# An antibody Fv against a polymerase beta nucleotidyltransferase domain

Target, a polymerase beta nucleotidyltransferase domain-containing protein from the Microgenomates group: MNINIDTKKLQDICETYDISYLGLFGSYAIGQEREDSDVDLLVDFNNTKSLLEKGRVLIELQNLFNREVDLVSRKNIKPSLKPFINNQLITLYGEK

Starting Fv: VH: EVQLQQSGTVLARPGASVKMSCKASGYDFTKSYMHWVKQRPGQGLEWIGTIKASNGQTSYNQKFKGKAKLTAVTSASTAYMEVSSLTNEDSAVYYCTRRYVDPGGIRTYWGQGTSVTVSS VL: DVLMTQTPLSLPVSLGDQASISCRSSQSVVRYNGKNYLEWYLQKPGQSPKLLIYKASNRLSGVPDRFSGSGSGTDFTLKISRVEAEDLGVYYCFQYLKGYTFGGGTKLEIK

Folding the sequences together gives this model.
Amino acid sequence: MNINIDTKKLQDICETYDISYLGLFGSYAIGQEREDSDVDLLVDFNNTKSLLEKGRVLIELQNLFNREVDLVSRKNIKPSLKPFINNQLITLYGEK
Amino acid sequence: EVQLQQSGTVLARPGASVKMSCKASGYDFTKSYMHWVKQRPGQGLEWIGTIKASNGQTSYNQKFKGKAKLTAVTSASTAYMEVSSLTNEDSAVYYCTRRYVDPGGIRTYWGQGTSVTVSS
Amino acid sequence: DVLMTQTPLSLPVSLGDQASISCRSSQSVVRYNGKNYLEWYLQKPGQSPKLLIYKASNRLSGVPDRFSGSGSGTDFTLKISRVEAEDLGVYYCFQYLKGYTFGGGTKLEIK
């Protein structure tokens, strides 16, 4: 993983917003990132979040990673993409 | 403030090589990428290649493999491009450019361009 | 390789006109999250290119709201609602999902 982040801030965000799982995938997970690459994150929540709450989570994570984040809910992944994402997934918080 | 300062105009003969520079300031060059773009007179933009400053790893547009060579000297915060076996087709303005993403989206910075003229 | 085709090549306008520029990619430039890795640049005479629109539809800070980008996948449009003199120049679409490719350019010029 080619990203340095404040793990205490990561934990605080996940606890504040009831995130049950946060994982890294895509170019940053497989070491193919460029300086213009977004950070791809897979998220699960313990409870349903409003669009406003999800927007706040996105802003917090973008500030933590200091770059644009693509935040994808596990429940919204097309079944055909699940093996691709799962094969490269790096856990940042919680359990798969 | 991010700035990219490119070397000056070059007049060259066919068959020669030219090495041009792009000096970066206002950011951490050692963890960045530098991109190079060609523009012939009155023509569009062509992406030449990219170099990762920290380890010198390069990626080239296939059209420019063997024609352009990208290097970087991190202690001088400077990227270089050498264009070899010059022909009239290599007469162009060459730009260096940096692109990165921050929380607000894509940021881009361009050098002022280096004009290369190849004449017999 | 992803090819980017712009139309028209030249777009003569009068000041105050609406202008529309089309960009088509040979392959989809959308990622699995729905974001389009498609940008629009303006190059004024004697200047380096400047980014106007990123991710197909997002204006960079300081870009006037008369510029708007739209489209997804392979078909993209840049619109200028009321052309001003400072808008004249060559517009390029650009993709960075698979390598880096500029479109051929569209020259916006006074009729």
């Amino acid at each position: 993983m080619n990203i340095n982040i404040d793990t205490k801030k990561l934990q605080d965000i996940c606890e504040t917003y009831d995130i049950s799982y946060l994982g890294l995938f895509g170019s940053y997970a497989i070491g193919q990132e460029r300086e213009d690459s977004d950070v791809d994150l897979l998220v699960d929540f313990n409870n349903t979040k409003s669009l406003l709450e999800k927007g706040r989570v996105l802003i917090e994570l973008q500030n933590l990673f200091n770059r644009e984040v693509d935040l994808v809910s596990r429940k919204n992944i097309k079944p055909s993409l699940k093996p691709f994402i799962n094969n490269q997934l790096i856990t940042l918080y919680g359990e798969k | 403030e991010v700035q990219l300062q490119q070397s000056g105009t070059v007049l060259a003969r066919p068959g020669a090589s030219v090495k041009m520079s792009c000096k970066a300031s206002g950011y951490d060059f050692t963890k960045s990428y530098m991109h190079w773009v060609k523009q012939r007179p009155g023509q569009g933009l062509e992406w030449i290649g990219t170099i990762k400053a920290s380890n010198g790893q390069t990626s080239y547009n296939q059209k420019f493999k063997g024609k352009a060579k990208l290097t970087a000297v991190t202690s001088a915060s400077t990227a270089y491009m050498e264009v070899s076996s010059l022909t009239n087709e290599d007469s162009a303005v060459y730009y260096c450019t940096r692109r990165y993403v921050d929380p607000g989206g894509i940021r881009t910075y361009w050098g002022q361009g280096t004009s290369v003229t190849v004449s017999s | 390789d992803v090819l980017m085709t712009q139309t028209p090549l030249s777009l003569p306008v009068s000041l105050g006109d609406q202008a529309s520029i089309s960009c088509r990619s040979s392959q989809s430039v959308v990622r699995y999250n729905g974001k389009n890795y498609l940008e629009w640049y303006l190059q004024k005479p004697g200047q380096s290119p400047k980014l106007l629109i990123y991710k197909a539809s997002n204006r960079l800070s300081g870009v006037p709201d008369r510029f708007s980008g739209s489209g997804s996948g392979t078909d993209f449009t840049l619109k200028i609602s009321r052309v001003e003199a400072e808008d004249l120049g060559v517009y390029y679409c650009f993709q960075y999902l698979k390598g880096y490719t500029f479109g051929g350019g569209t020259k916006l010029e006074i009729k």

Heavy and light chain residues carry the prefixes H: and L:, while target residues have none. Numbering is sequential along each chain, not by an antibody scheme. All structures and effects on binding come from computation and await experimental testing.

The site is strongly acidic. It spans the loop from E33 to D38, a second loop from N66 to E68, and strand residues including D40 and D70, with hydrophobic F25 and L81 alongside. In the starting design, CDR-H3 reaches both loops, CDR-L3 meets R34 and D36, and CDR-L1 covers the strands.

## CDR-H3 and its light chain neighbors

The first variant combines H:V101->H, L:Y32->K and L:N33->M, and the predicted takeaway is that binding deteriorates sharply. Histidine adds hydrogen bonds to D38 and E68, but neighboring H:D102 loses its backbone bond to E68. Lysine keeps only the tyrosine's contact with L81, giving up F25 and D40, and methionine cannot reproduce the hydrogen bond to D70. These losses may outweigh the gains, though no single replacement can be blamed.

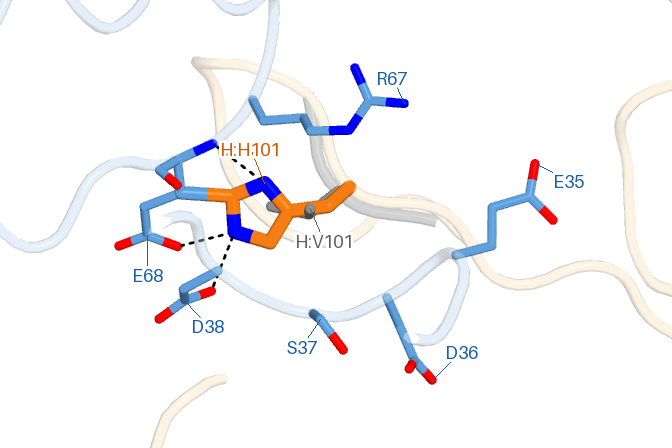
H:V101->H near E35, D36, D38 and E68, with the old side chain gray, the new one orange and target residues blue. The close-ups each come from a single predicted structure, whose polar contacts are dashed; the text goes by what most predictions agree on, which may be fewer bonds.

Upon H:V101->T, H:D102->P and L:L97->D, the complex is predicted to form more readily. Valine's backbone bonds to E35, whereas threonine's bonds to E68 as well, bridging the target loops. Proline gives up the aspartate's backbone bond, but H:G104 and H:G105 now engage E68, and L:Y37 bonds to D70. L:D97 makes no lasting contact, and salt bridges from the light chain to D40 and E68 disappear. A better-seated, less acidic CDR-H3 could explain the gain, although the replacements are not separated. All three carry forward into the current lead.

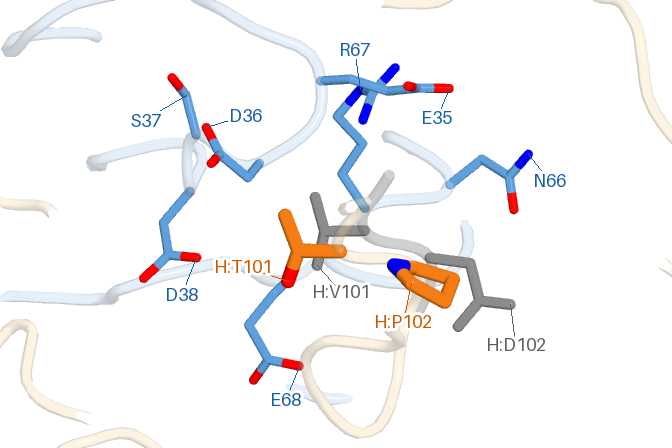
H:V101->T and H:D102->P beside E35, D36, N66, R67 and E68.

With H:R99->K, H:T101->I and L:Y37->L, the modeled complex seems far more loosely bound than the current lead. Lysine preserves the salt bridge to D36. Isoleucine packs as threonine does but lacks the backbone bond to E68, and leucine loses the tyrosine's hydrogen bonds to D38 and D70. Either loss could matter on so polar a surface.

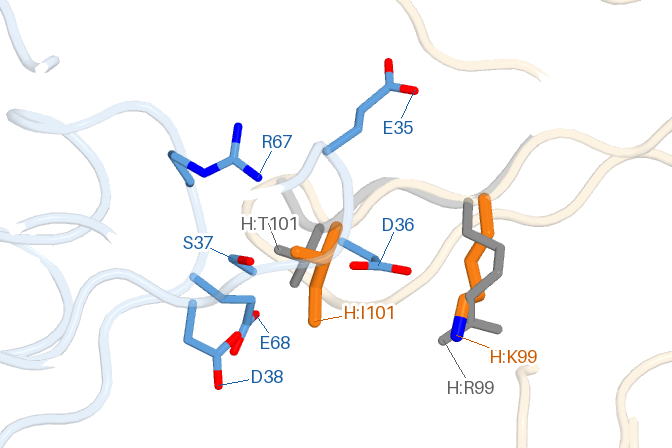
H:T101->I and H:R99->K near E35, D36, D38 and E68.

Set against the current lead, H:P103->L is predicted to be much worse. Leucine still rests against Q62 and N66 but leaves R67, and H:T101 loses its backbone bond to E68. That second loss suggests the proline ring holds the loop in shape for its neighbors.

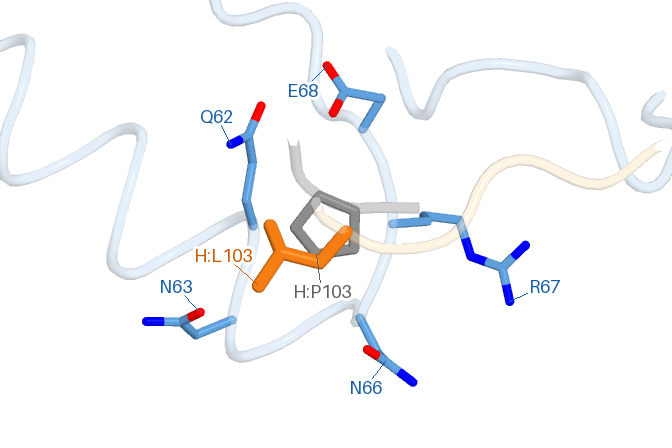
H:P103->L facing Q62, N66, R67 and E68.

## The aromatic contacts and the CDR-H3 turn

Versus the current lead, the variant with H:K31->W, L:Y32->D and L:Y37->F is probably a far weaker binder. It cannot be placed reliably on the target, so its contacts are unknown. Chemically, aspartate puts a negative charge where L:Y32 meets F25, L81 and D40, and phenylalanine lacks the hydroxyl that L:Y37 offers D38 and D70. The replaced H:K31 only grazes E35.

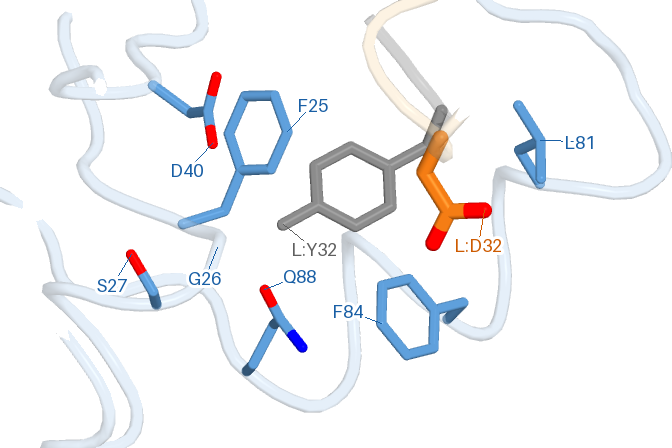
L:Y32->D laid onto the earlier design's pose, near F25, D40, L81 and F84.

Following H:Y33->L, H:G105->S and L:Y37->H, the Fv is expected to bind much more weakly. Leucine keeps the backbone bond to E35 and contact with R34, but loses the bond to E33 and the packing against E35. Serine retains the backbone bond to E68, while histidine hardly reaches D38 and misses D70. The shorter substitutes for the tyrosines may simply lack reach.

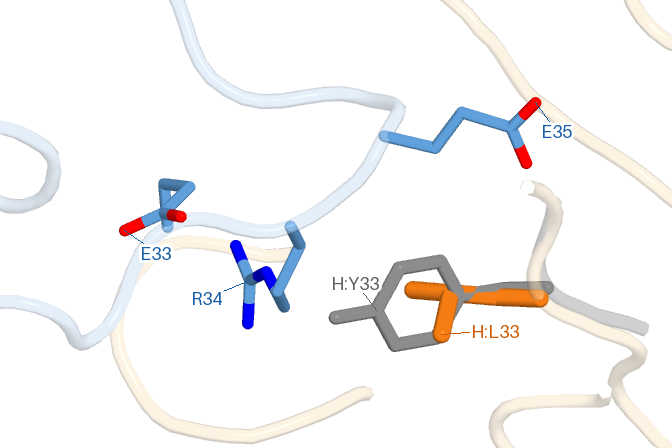
H:Y33->L beside E33, R34 and E35.

For H:Y100->K, H:G105->Y and L:Y37->F, the computed takeaway is a steep decline in binding. Lysine lies against E35 as tyrosine does, without forming a salt bridge. H:Y105 loses the backbone bond to E68, and L:F37 touches D38 but has no hydroxyl for bonding to it or D70. A restored salt bridge from L:K35 to E68 apparently cannot compensate.

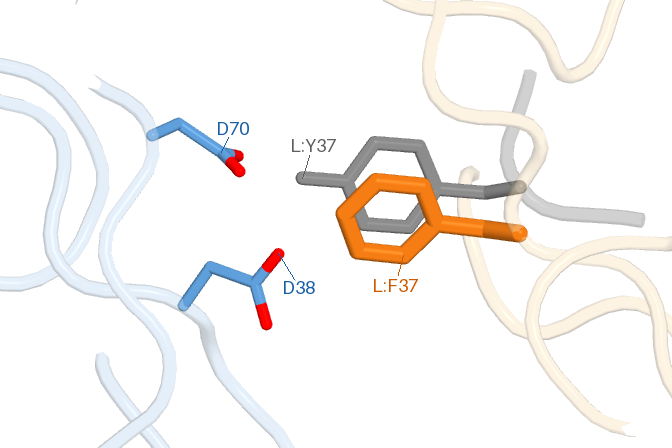
L:Y37->F next to D38 and D70.

Upon H:G105->A alone, the complex is predicted to form less readily. The backbone bond to E68 gives way to a glancing contact. Since a methyl group is enough to do this, the turn may depend on glycine's small size or backbone freedom.

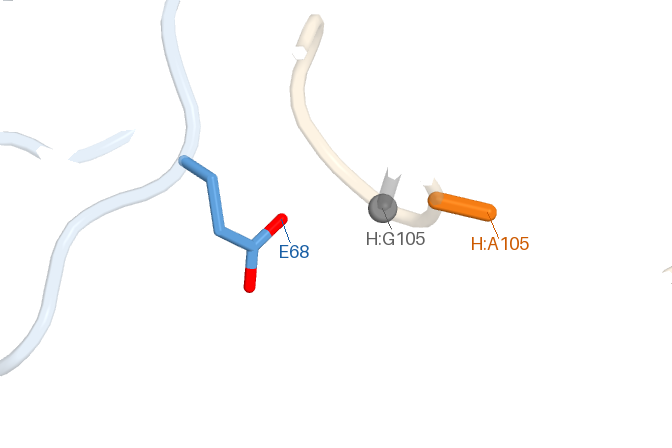
H:G105->A near E68.

With H:Y33->R, the complex seems more loosely bound in the model. Arginine forms no salt bridge with the nearby glutamates, and of the tyrosine's contacts it keeps only the backbone bond to E35. H:S32 picks up a bond to E35, but L:Y37 loses D38 and D70. The ring's fit against R34 and E35 appears more useful than added charge.

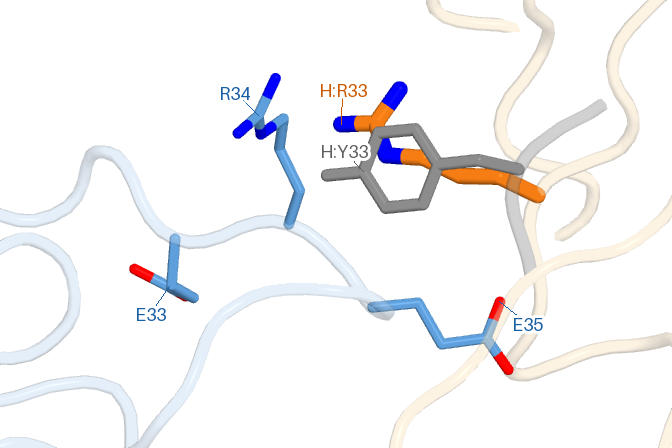
H:Y33->R alongside E33, R34 and E35.

L:Y100->T also compares unfavorably with the current lead in predicted binding. Tyrosine lies against R34 and hydrogen bonds to it and D36, whereas threonine only brushes R34. L:Y96 loses its packing on D36, and new bonds from H:T101 do not make up the difference. A hydroxyl seems insufficient without the ring's length and surface.

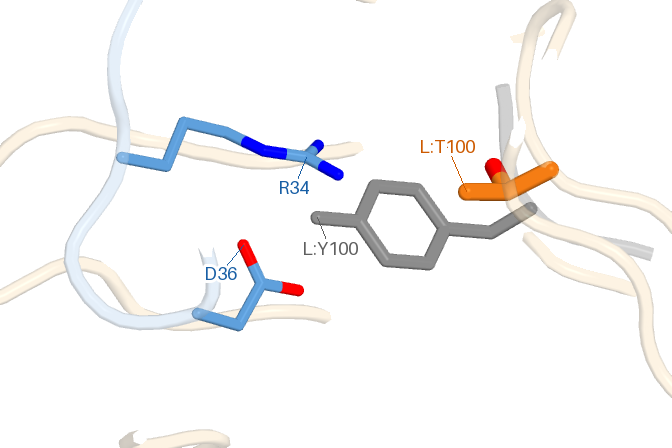
L:Y100->T near R34 and D36.

Versus the current lead, the H:G105->R variant is probably the weaker binder. Despite its charge, arginine scarcely contacts E68 and forfeits the backbone bond, while L:Y100 loses its bond to R34. As with alanine, the turn seems to accommodate a side chain poorly.

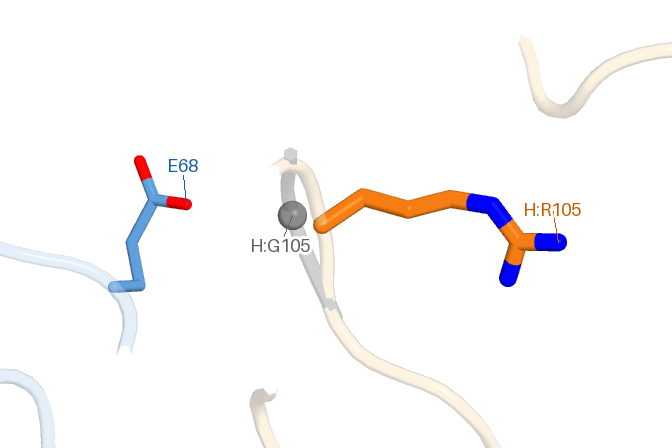
H:G105->R near E68.

Following H:G104->Y, H:G105->Y and L:N33->Y, the Fv is predicted to bind far more weakly. H:Y104 finds N63, and L:Y33 trades the hydrogen bond to D70 for hydrophobic contact with V72, I77 and I85. However, the glycines' backbone bonds to E68 vanish, as does the bond from L:Y37 to D70. Disruption of the turn is a plausible cause, leaving the value of L:Y33 itself unresolved.

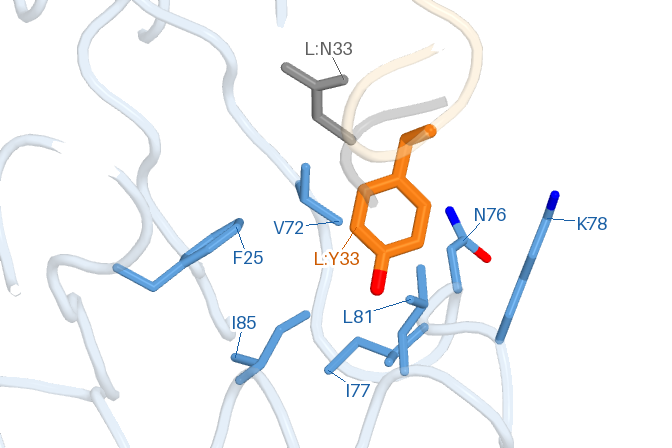
L:N33->Y among F25, V72, I77, L81 and I85.

## The rim and the contacts around the acidic loop

The takeaway for L:D97->K is that predicted binding improves. Neither residue holds a steady contact with the target, so the effect is presumably indirect, perhaps from reversing a negative charge near an acidic surface. L:R31 regains its salt bridge to D40, L:K35 loses its bridge to D70, and L:Y37 shifts its bond to the D38 backbone. This variant becomes the current lead.

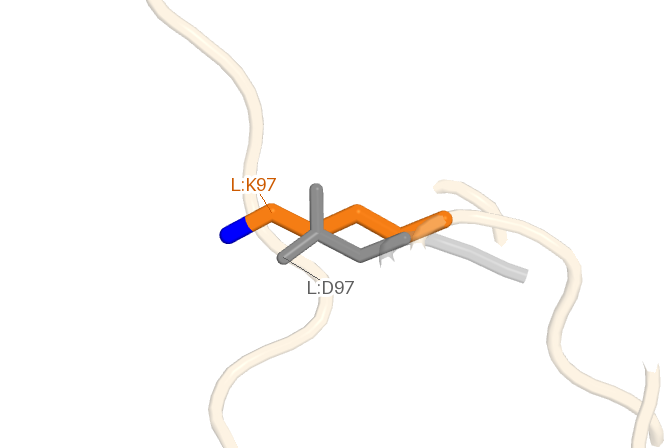
L:D97->K, with no target residue close enough to be drawn.

Upon L:N33->I, the complex is expected to form about as readily. In the current lead, asparagine bonds to the L71 backbone and lies against V72. Isoleucine keeps only the V72 contact, which suggests that the bond is dispensable or offset by hydrophobic packing. The asparagine stays.

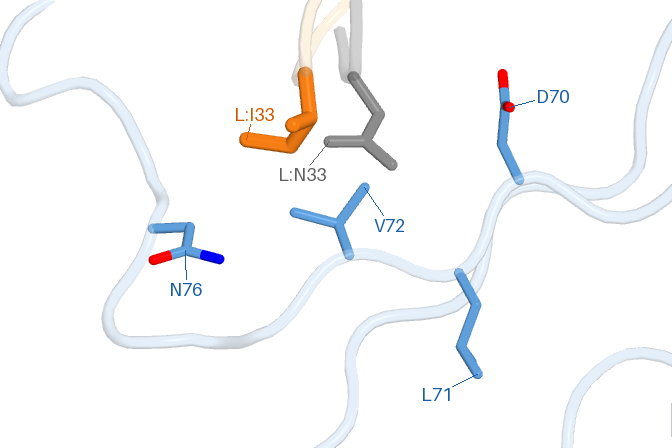
L:N33->I beside D70, L71 and V72.

With H:Y33->N, L:Y37->P and L:Y100->V, the complex seems far more loosely bound by prediction. No trustworthy placement emerges, so new contacts cannot be described. The variant removes tyrosines that engage R34, E35, D36 and D38, and the earlier single replacements at H:Y33 and L:Y100 suggest that losing those rings contributes.

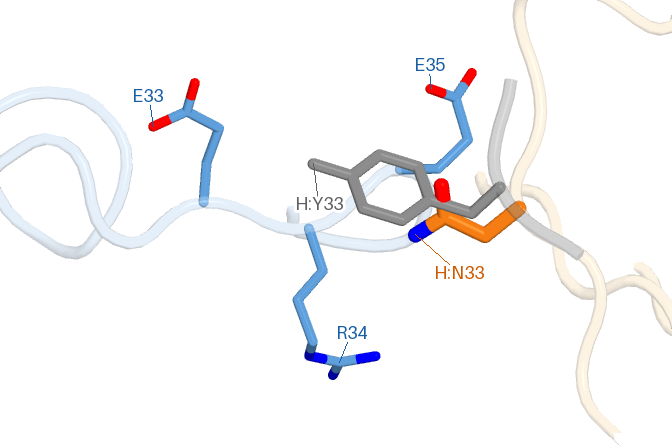
H:Y33->N near E33, R34 and E35.

Against the current lead, H:K31->S is computed to be roughly equivalent. Lysine and serine alike only skim E35, so this charge probably contributes little. The replacement is not carried forward.

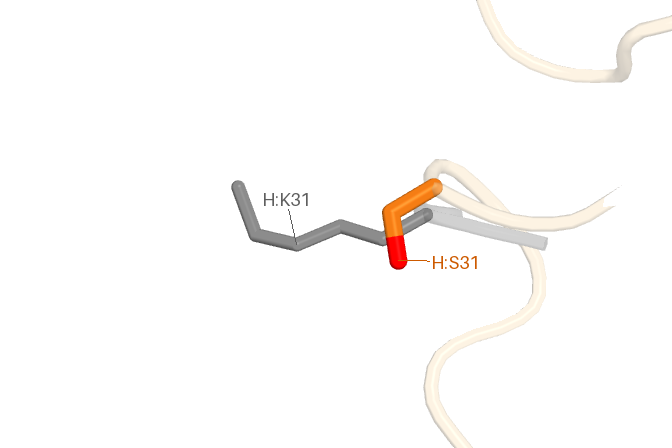
H:K31->S, with no target residue near enough to be drawn.

## What the site favors

The best design overall carries H:V101->T, H:D102->P and L:L97->K. It is predicted to bind better than the starting Fv, with moderate confidence in the modeled interface.

Final Fv: VH: EVQLQQSGTVLARPGASVKMSCKASGYDFTKSYMHWVKQRPGQGLEWIGTIKASNGQTSYNQKFKGKAKLTAVTSASTAYMEVSSLTNEDSAVYYCTRRYTPPGGIRTYWGQGTSVTVSS VL: DVLMTQTPLSLPVSLGDQASISCRSSQSVVRYNGKNYLEWYLQKPGQSPKLLIYKASNRLSGVPDRFSGSGSGTDFTLKISRVEAEDLGVYYCFQYKKGYTFGGGTKLEIK

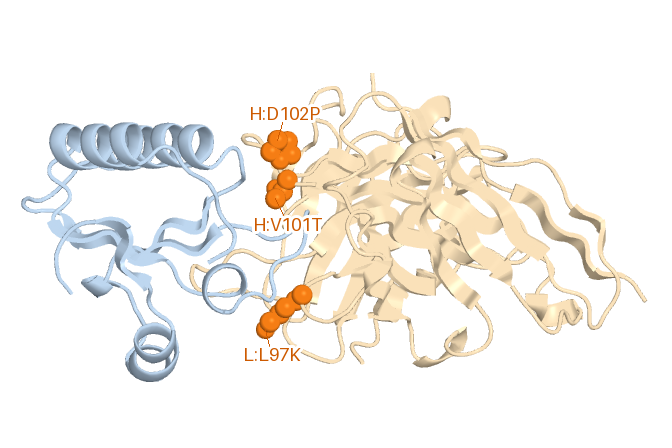
The whole final complex, with the target pale blue, the binder pale orange and side chains that differ from the start as orange spheres.

The predictions favor a CDR-H3 whose backbone bridges E35 and E68. That arrangement has threonine at H:101, prolines at H:102 and H:103, and glycines at H:104 and H:105. Single replacements support H:P103 and H:G105 directly, while the rest are supported only in combination.

They also favor tyrosines, which combine packing surface with hydrogen bonding. The evidence is clearest for H:Y33 against R34 and E35 and for L:Y100 against R34 and D36. L:Y37 at D38 and L:Y32 at F25, D40 and F84 look worth keeping, though neither is replaced alone.

Positive charge meets the acidic surface through H:R98 at E35, H:R99 at D36, L:R31 at D40 and L:K55 at D38 and E68, and lysine is preferred to aspartate at L:97. H:31 tolerates serine and L:33 tolerates isoleucine. The predictions argue against adding a side chain at H:105, swapping H:P103 for leucine, shortening the interface tyrosines, or trading a well-fitted residue for arginine merely because the target is acidic.